# Replacements in an antibody Fv against acylphosphatase

The target is a bacterial acylphosphatase: MVILKAKIYGKVQGVWFRKYTYDFAKCIGLVGIVKNLEDGSVLAKVSGRDDKLEQFKEFLVKGSPDSRVDKIDYSWQDSSTEYLTFEIES

The starting Fv, numbered sequentially along each chain: VH: EVQLVQSGAEVKKPGSSVKVSCKASGGSVSYSDISWVRQAPGQGLEWMGAIVFIFGEPNYAQKFQGRVTITADESTSTAYMELSSLRSEDTAVYYCARKILGERLPDYWGQGTLVTVSS VL: NFMLTQPHSVSESPGKTVTISCTRSSGNIFNTYVQWYQQRPGSAPTTVIYEDDERPSGVPDRFSGSIDSSSNSASLTISGLKTEDEADYYCQSSEDDEPVVVFGGGTKLTVL

Predicted starting complex, target first:
């Protein structure tokens, strides 16, 4: 499975960022995960149609009401993991 | 400018329902987070729930879970709050407030809608 | 859920400075943003501080916001008090991990 990996930096933990990311991904039919990292960033791993992945990138820049997104590092990952849903991981 | 215009005041009987509208103007509403906040006479502000137009899935305060339904219609730029099984303690001014996601701007408030519940 | 505690009322003379406190009962107030709203009688609330210490366009610089992590509180400070500042003031914060919003009980400011 080809996965878009995004590492999101800024004021992105404790501001509902994962919840809003989950809601948006479910709304547009993407699969994957979103989780908080120990360095204060958020990691999203997402798969789906290319046009939906572009919409997802546009959302990540907007974030949640109280978030501030300073930077996003994107990379692609070829993974043996197959996501069937989009989930929040702790 | 961003403006929110709410529907007019309503007088309701106990046990009925009320649906208040909140129309947003000033550009696209897709990434607008609309909160509903009420204020009983002489009381403070109480958050009821919120919705983002493009998501279509609301979040509710626990106190109102099961009685409140929040919806949004992107094509008319209008959000709605419906409160059912009305009681006299639901007499309040109901406000909507708009936050635009991704912009470092304050939220903006509607003018308020007085709902009076009386026998 | 947490509570935000404000003094019920404060008063001060024109030209003086007042500080309104907002103390969070649980969770770290620094992890989320605090907003402050002004509400005059018969009017909708308006934002005077957002994102802890930012002023909206049109709000005078005599309004300022701050966070004190050691006391788990936020403060709204109004210097050079004017009679038009007489209003109710509400702080607002949110849960860290869930989209749940909490308002303080409100503070009535009287300008003598």

All structures and outcomes here are computed predictions, and none has been tested by experiment.

## Variant 1: heavy F55I and light D96P

Once heavy F55I and light D96P are made, the predicted interaction with the target is strengthened. In CDR-H2, heavy I55 keeps the phenylalanine's contacts with target D23, F24 and F59 but lets go of Y20, as do heavy D33 and L101. In CDR-L3, light P96 still rests on target G14 and adds a backbone hydrogen bond with V15. Proline may steady this loop, though either replacement could supply the gain. Both are carried forward.

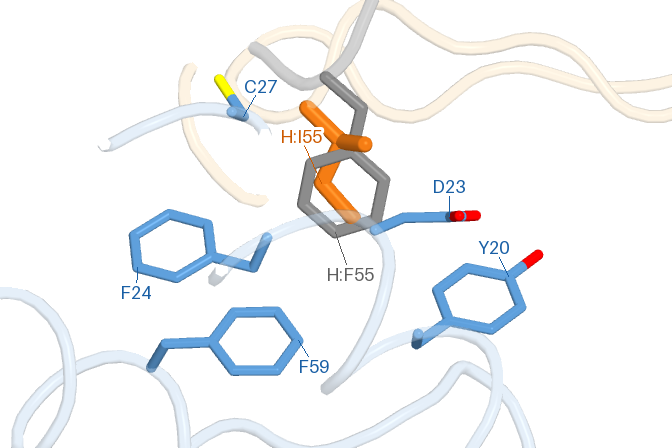
Heavy F55I beside target Y20, D23, F24 and F59, with the old side chain gray, the new one orange and target residues blue. These views use one predicted model apiece and draw its polar contacts as dashes; the description keeps to bonds found in a majority of the models.

## Variant 2: light T32Q

Now, when it comes to light T32Q, predicted binding gets better. This CDR-L1 threonine only grazes target K11 and G14, whereas glutamine hydrogen-bonds to the G14 backbone, probably because its amide reaches farther. Elsewhere, heavy Y31 gains a hydrogen bond to target E58. The replacement is kept.

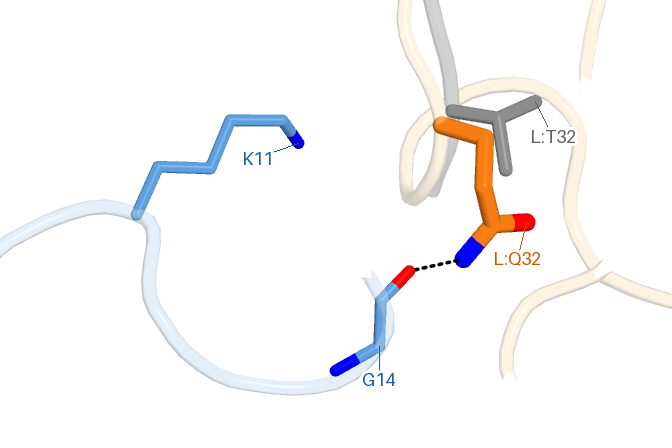
Light T32Q next to target K11 and G14.

## Variant 3: heavy L101D

Taken on its own, heavy L101D appears to strongly disfavor binding in the prediction. The CDR-H3 leucine lies against target K62, S64 and P65, and with aspartate the Fv cannot be placed reliably. A likely reason is that a short, charged side chain gives up nonpolar packing and is costly to shield from water. Leucine stays.

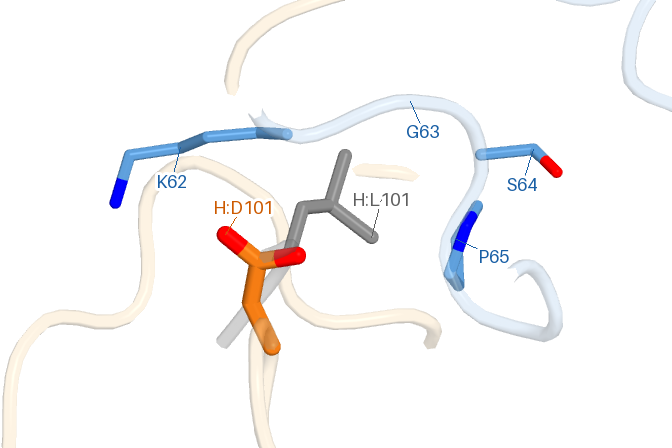
Heavy L101D with target K62, G63, S64 and P65.

## Variant 4: heavy Y31V and light P96Q

Put simply, heavy Y31V with light P96Q is expected to make this binder stick far less tightly. In CDR-H1, heavy Y31 hydrogen-bonds to target E58 and packs against E58, F59 and K62; the much shorter valine just brushes K62. Light Q96 trades proline's packing on target G14 for glancing contact with G14, V15 and W16. Either loss could matter, and neither replacement is kept.

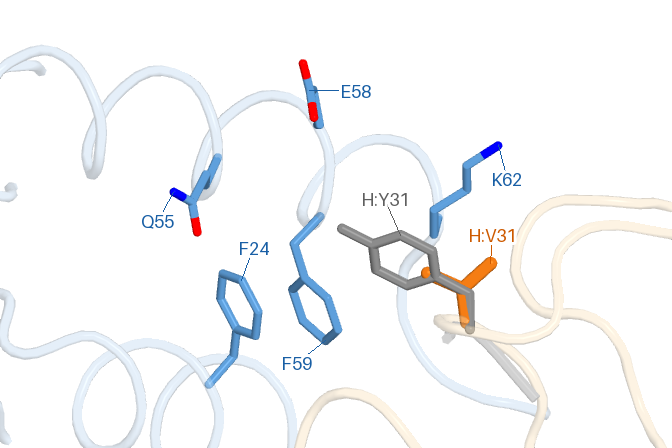
Heavy Y31V near target E58, F59 and K62.

## Variant 5: light Y33F/P99E

Against the best design so far, light Y33F/P99E likely loses on predicted binding, by a wide margin. Light Y33 leans on target K11 and D66 and hydrogen-bonds to R68, while light P99 sits against target W16 and Y20. The variant has no dependable pose. Phenylalanine lacks the hydroxyl, and glutamate brings charge to an aromatic patch, so both are plausible causes. Both are dropped.

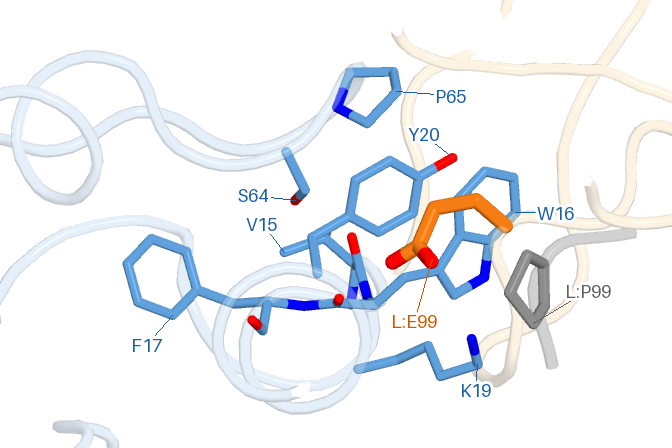
Light P99E laid onto the earlier design's pose, near target W16, K19 and Y20.

## Variant 6: heavy G102E and light D97E

Once heavy G102E and light D97E are made, the modelled interaction is severely undermined. Heavy G102 shares a backbone hydrogen bond with target K62, whereas light D97 only skims target W16 and R18. With both glutamates, the binder's position becomes uncertain. The glycine has more to lose, but this pair cannot separate the effects. Neither is retained.

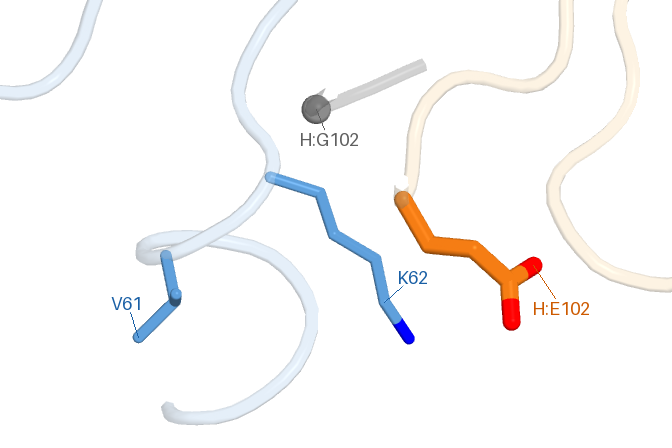
Heavy G102E beside target V61 and K62.

## Variant 7: heavy G102Q

When it comes to heavy G102Q, predicted binding gets much worse. The backbone bond to target K62 gives way to a complex with no trustworthy arrangement. Since a neutral side chain is enough to do this, the trouble is probably bulk, or a backbone shape that glycine adopts most easily. Glycine remains.

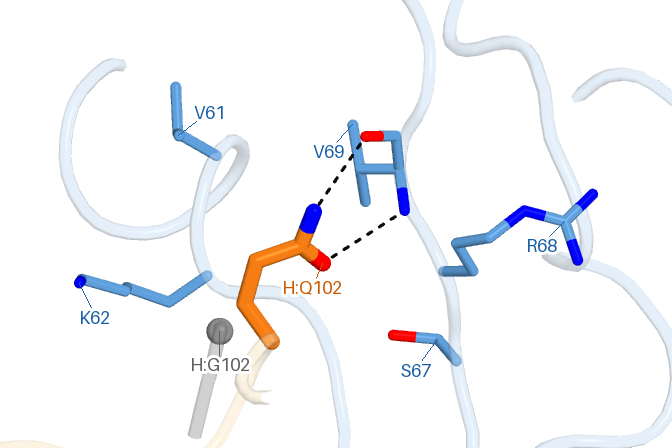
Heavy G102Q with target V61, K62 and R68.

## Variant 8: light F30G/Q32N

Taken as a pair, light F30G/Q32N appears to favor binding in the prediction. Light N32 keeps the hydrogen bond to the target G14 backbone and adds one to D66, although light Y33 stops packing on that aspartate. Light position 30 hardly meets target K11 with either residue. The shorter amide may fit better between its partners, and glycine may help the loop adjust. Both are carried forward.

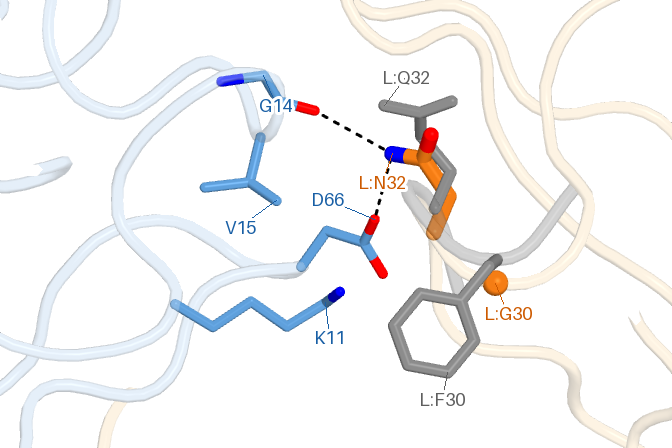
Light F30G/Q32N with target K11, G14, V15 and D66.

## Variant 9: heavy I55F/K99R and light P96D

Put simply, heavy I55F/K99R with light P96D is predicted to loosen the binder's hold greatly. Beforehand, heavy I55 contacts target D23, F24 and F59, heavy K99 grazes target P65, and light P96 rests on target G14. Afterward, no reliable pose emerges. Undoing variant 1 may account for the loss, but the bulkier arginine could contribute. All three are discarded.

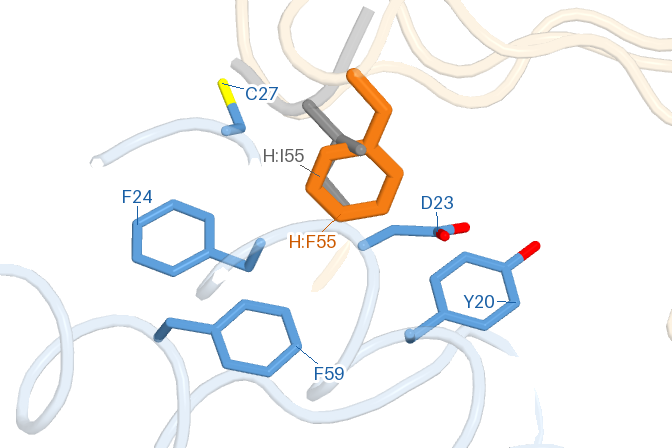
Heavy I55F among target Y20, D23, F24 and F59.

## Variant 10: light N32Q/P99R

Against the best design so far, light N32Q/P99R likely loses heavily on computed binding. Light N32 bonds to target G14 and D66, and light P99 lies on target W16; the variant cannot be positioned with confidence. Glutamine is tolerated at light 32 in variant 2, so suspicion falls mainly on exchanging a compact proline for a long, charged arginine. Neither is kept.

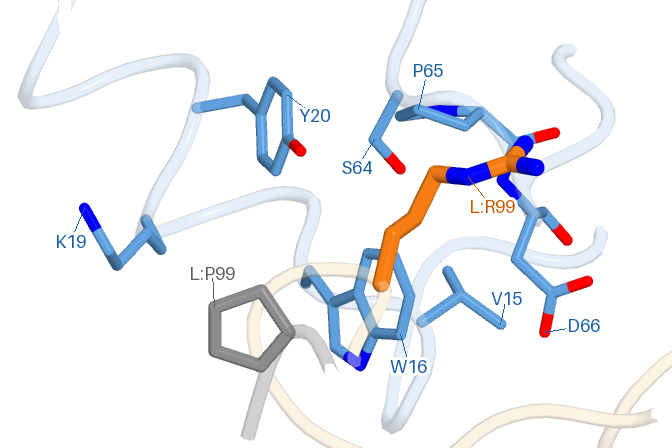
Light P99R laid onto the earlier design's pose, near target W16, K19 and Y20.

## Variant 11: heavy L101M and light N32T/E95D

Once heavy L101M and light N32T/E95D are made, the predicted interaction is undermined. Heavy M101 holds on to target P65 but shifts from K62 to S64. Light T32 loses the hydrogen bonds to target G14 and D66, although light S94 picks one up to D66. Light D95 preserves the bond to target W16, which uses the binder's backbone. The missing amide is a plausible cause, though not an isolated one. The set is dropped.

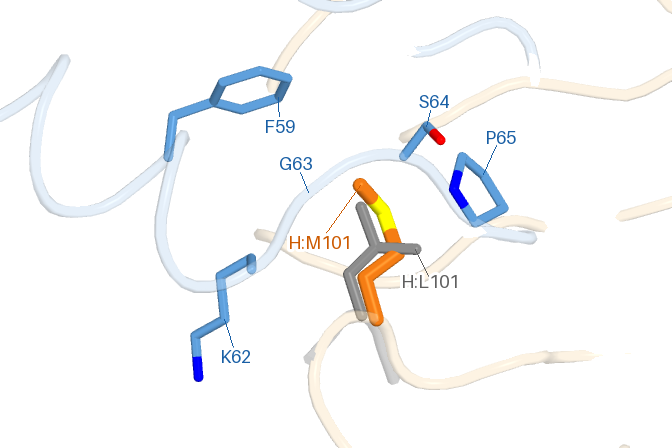
Heavy L101M against target K62, S64 and P65.

## Variant 12: heavy Y31K/D33L and light N32H

Now, with heavy Y31K/D33L and light N32H, modelled binding gets much worse. Heavy K31 finds no lasting partner, giving up the tyrosine's hold on target E58, F59 and K62. Heavy position 33 moves from target P65 to W16, and light H32 exchanges the bonds to target G14 and D66 for a backbone bond to K11. The whole Fv sits differently, so these new contacts say little about local fit. None of the three is kept.

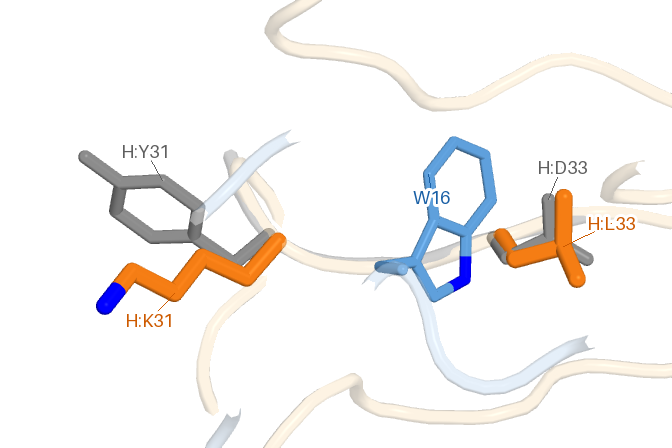
Heavy Y31K/D33L near target W16, with the old binder laid onto the new pose.

## Variant 13: heavy I55R and light Y33R

Taken together, heavy I55R and light Y33R are predicted to disfavor binding sharply. Heavy I55 nestles against target D23, F24 and F59, while light Y33 packs on target K11 and bonds to R68. With the arginines, the pose is unresolved. One would bring charge to a largely aromatic patch, and the other would face two positive side chains, so either may be responsible. Both are set aside.

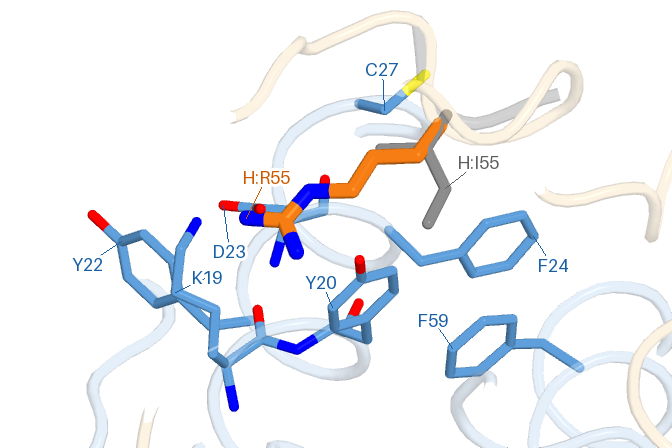
Heavy I55R laid onto the earlier design's pose, by target D23, F24 and F59.

## Variant 14: heavy E103W and light D97V

Put simply, heavy E103W with light D97V is expected to leave the binder sticking about as before. Heavy E103 has no consistent contact, and tryptophan merely brushes target K19, Y20 and D23. Light position 97 goes from grazing target W16 to packing on target V31, which lies outside the usual site and suggests a shifted pose. The contacts do not readily explain the tie, and neither replacement is adopted.

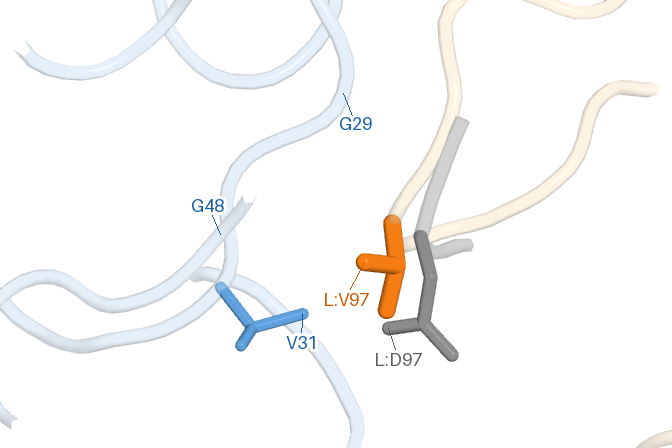
Light D97V near target G29, V31 and G48, with the old binder laid onto the new pose.

## Variant 15: heavy N59Y and light V100W

Against the best design so far, heavy N59Y with light V100W likely falls far behind on predicted binding. Heavy N59 hydrogen-bonds to target Y20, and light V100 lightly touches target W16. Neither new aromatic residue makes a stable contact, perhaps because the larger rings do not fit the existing arrangement. Both are rejected.

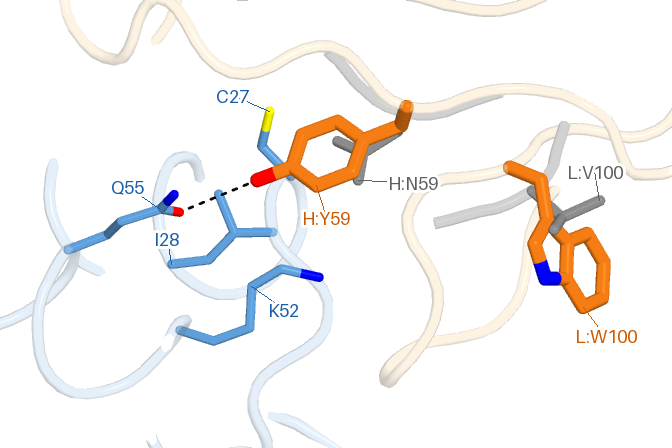
Heavy N59Y and light V100W with target C27, I28, K52 and Q55, the old binder laid onto the new pose.

## Variant 16: heavy I55L and light P96D

Once heavy I55L and light P96D are made, the computed interaction is greatly weakened. Heavy L55 retains target D23, F24 and F59 and adds Y20, while light D96 slips from packing on target G14 to skimming G14, V15 and W16. Heavy K99 and light Y33 even gain packing on target P65 and D66, respectively, so contacts explain the large drop poorly. Proline's rigidity or isoleucine's branching may matter, and both residues stay.

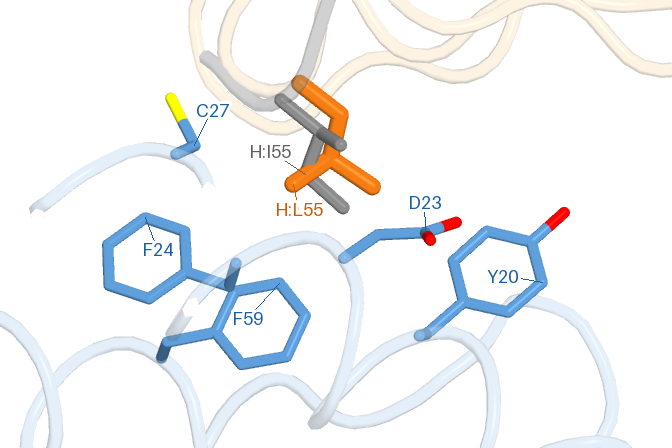
Heavy I55L among target Y20, D23, F24 and F59.

## Variant 17: heavy S30K

When it comes to heavy S30K, predicted binding stays about where it was. The serine has no regular partner, whereas lysine forms a salt bridge with target E58. Heavy L101 also gains packing on target S64, and light Y33 on target D66. Surface salt bridges often barely repay the cost of displacing water and ordering a flexible side chain, which may apply here. The best design so far is unchanged.

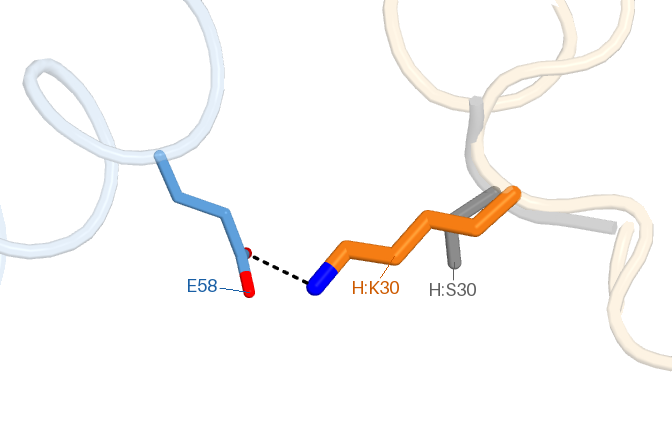
Heavy S30K beside target E58.

## Variant 18: heavy S30K/I54V/E57I

Taken as a set, heavy S30K/I54V/E57I appears to favor binding in the prediction. Heavy K30 again pairs with target E58, and heavy V54 maintains the packing on target F24. Heavy I57 settles against target D23, which the glutamate scarcely reached, and heavy I55 gains contact with target Y20. Since S30K alone is about neutral, the CDR-H2 replacements probably contribute, perhaps by removing a negative charge near target D23. All three are kept.

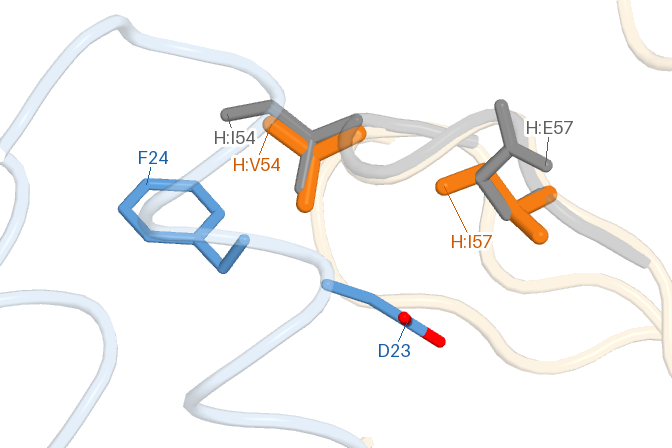
Heavy I54V/E57I next to target D23 and F24.

## The final design

Variant 18 is the best overall, with predicted binding far better than the start. It carries heavy S30K/I54V/F55I/E57I and light F30G/T32N/D96P, and its interface is modelled with confidence.

Its sequence: VH: EVQLVQSGAEVKKPGSSVKVSCKASGGSVKYSDISWVRQAPGQGLEWMGAIVFVIGIPNYAQKFQGRVTITADESTSTAYMELSSLRSEDTAVYYCARKILGERLPDYWGQGTLVTVSS VL: NFMLTQPHSVSESPGKTVTISCTRSSGNIGNNYVQWYQQRPGSAPTTVIYEDDERPSGVPDRFSGSIDSSSNSASLTISGLKTEDEADYYCQSSEPDEPVVVFGGGTKLTVL

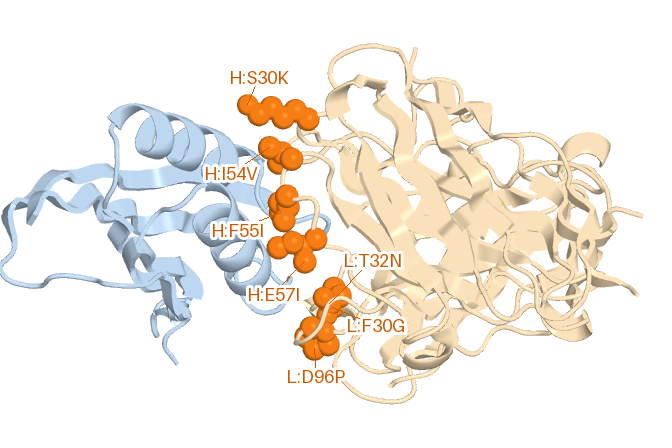
The whole final complex, with the target pale blue, the binder pale orange and side chains that differ from the start as orange spheres.

## What this target wants from a binder

On the heavy chain, the predictions favor branched nonpolar side chains at 52, 54, 55 and 57 against the helical surface around target Y20, D23 and F24, with heavy N59 hydrogen-bonding to Y20. They favor tyrosine at heavy 31 to span target E58, F59 and K62, leucine at heavy 101 over target K62 and P65, and glycine at heavy 102 where the backbones meet.

On the light chain, they favor a short amide at 32 between target G14 and D66, tyrosine at 33 by target K11 and R68, and prolines at 96 and 99 in the loop that holds target G14 and W16 through packing and backbone hydrogen bonds.

The clearest things to avoid are aspartate at heavy 101 and a long side chain at heavy 102, each tested alone. Combined replacements also argue, less directly, against charge at heavy 55 or light 33, 96 and 99, against losing heavy Y31, and against large rings at heavy 59 and light 100. An added contact does not by itself ensure better predicted binding.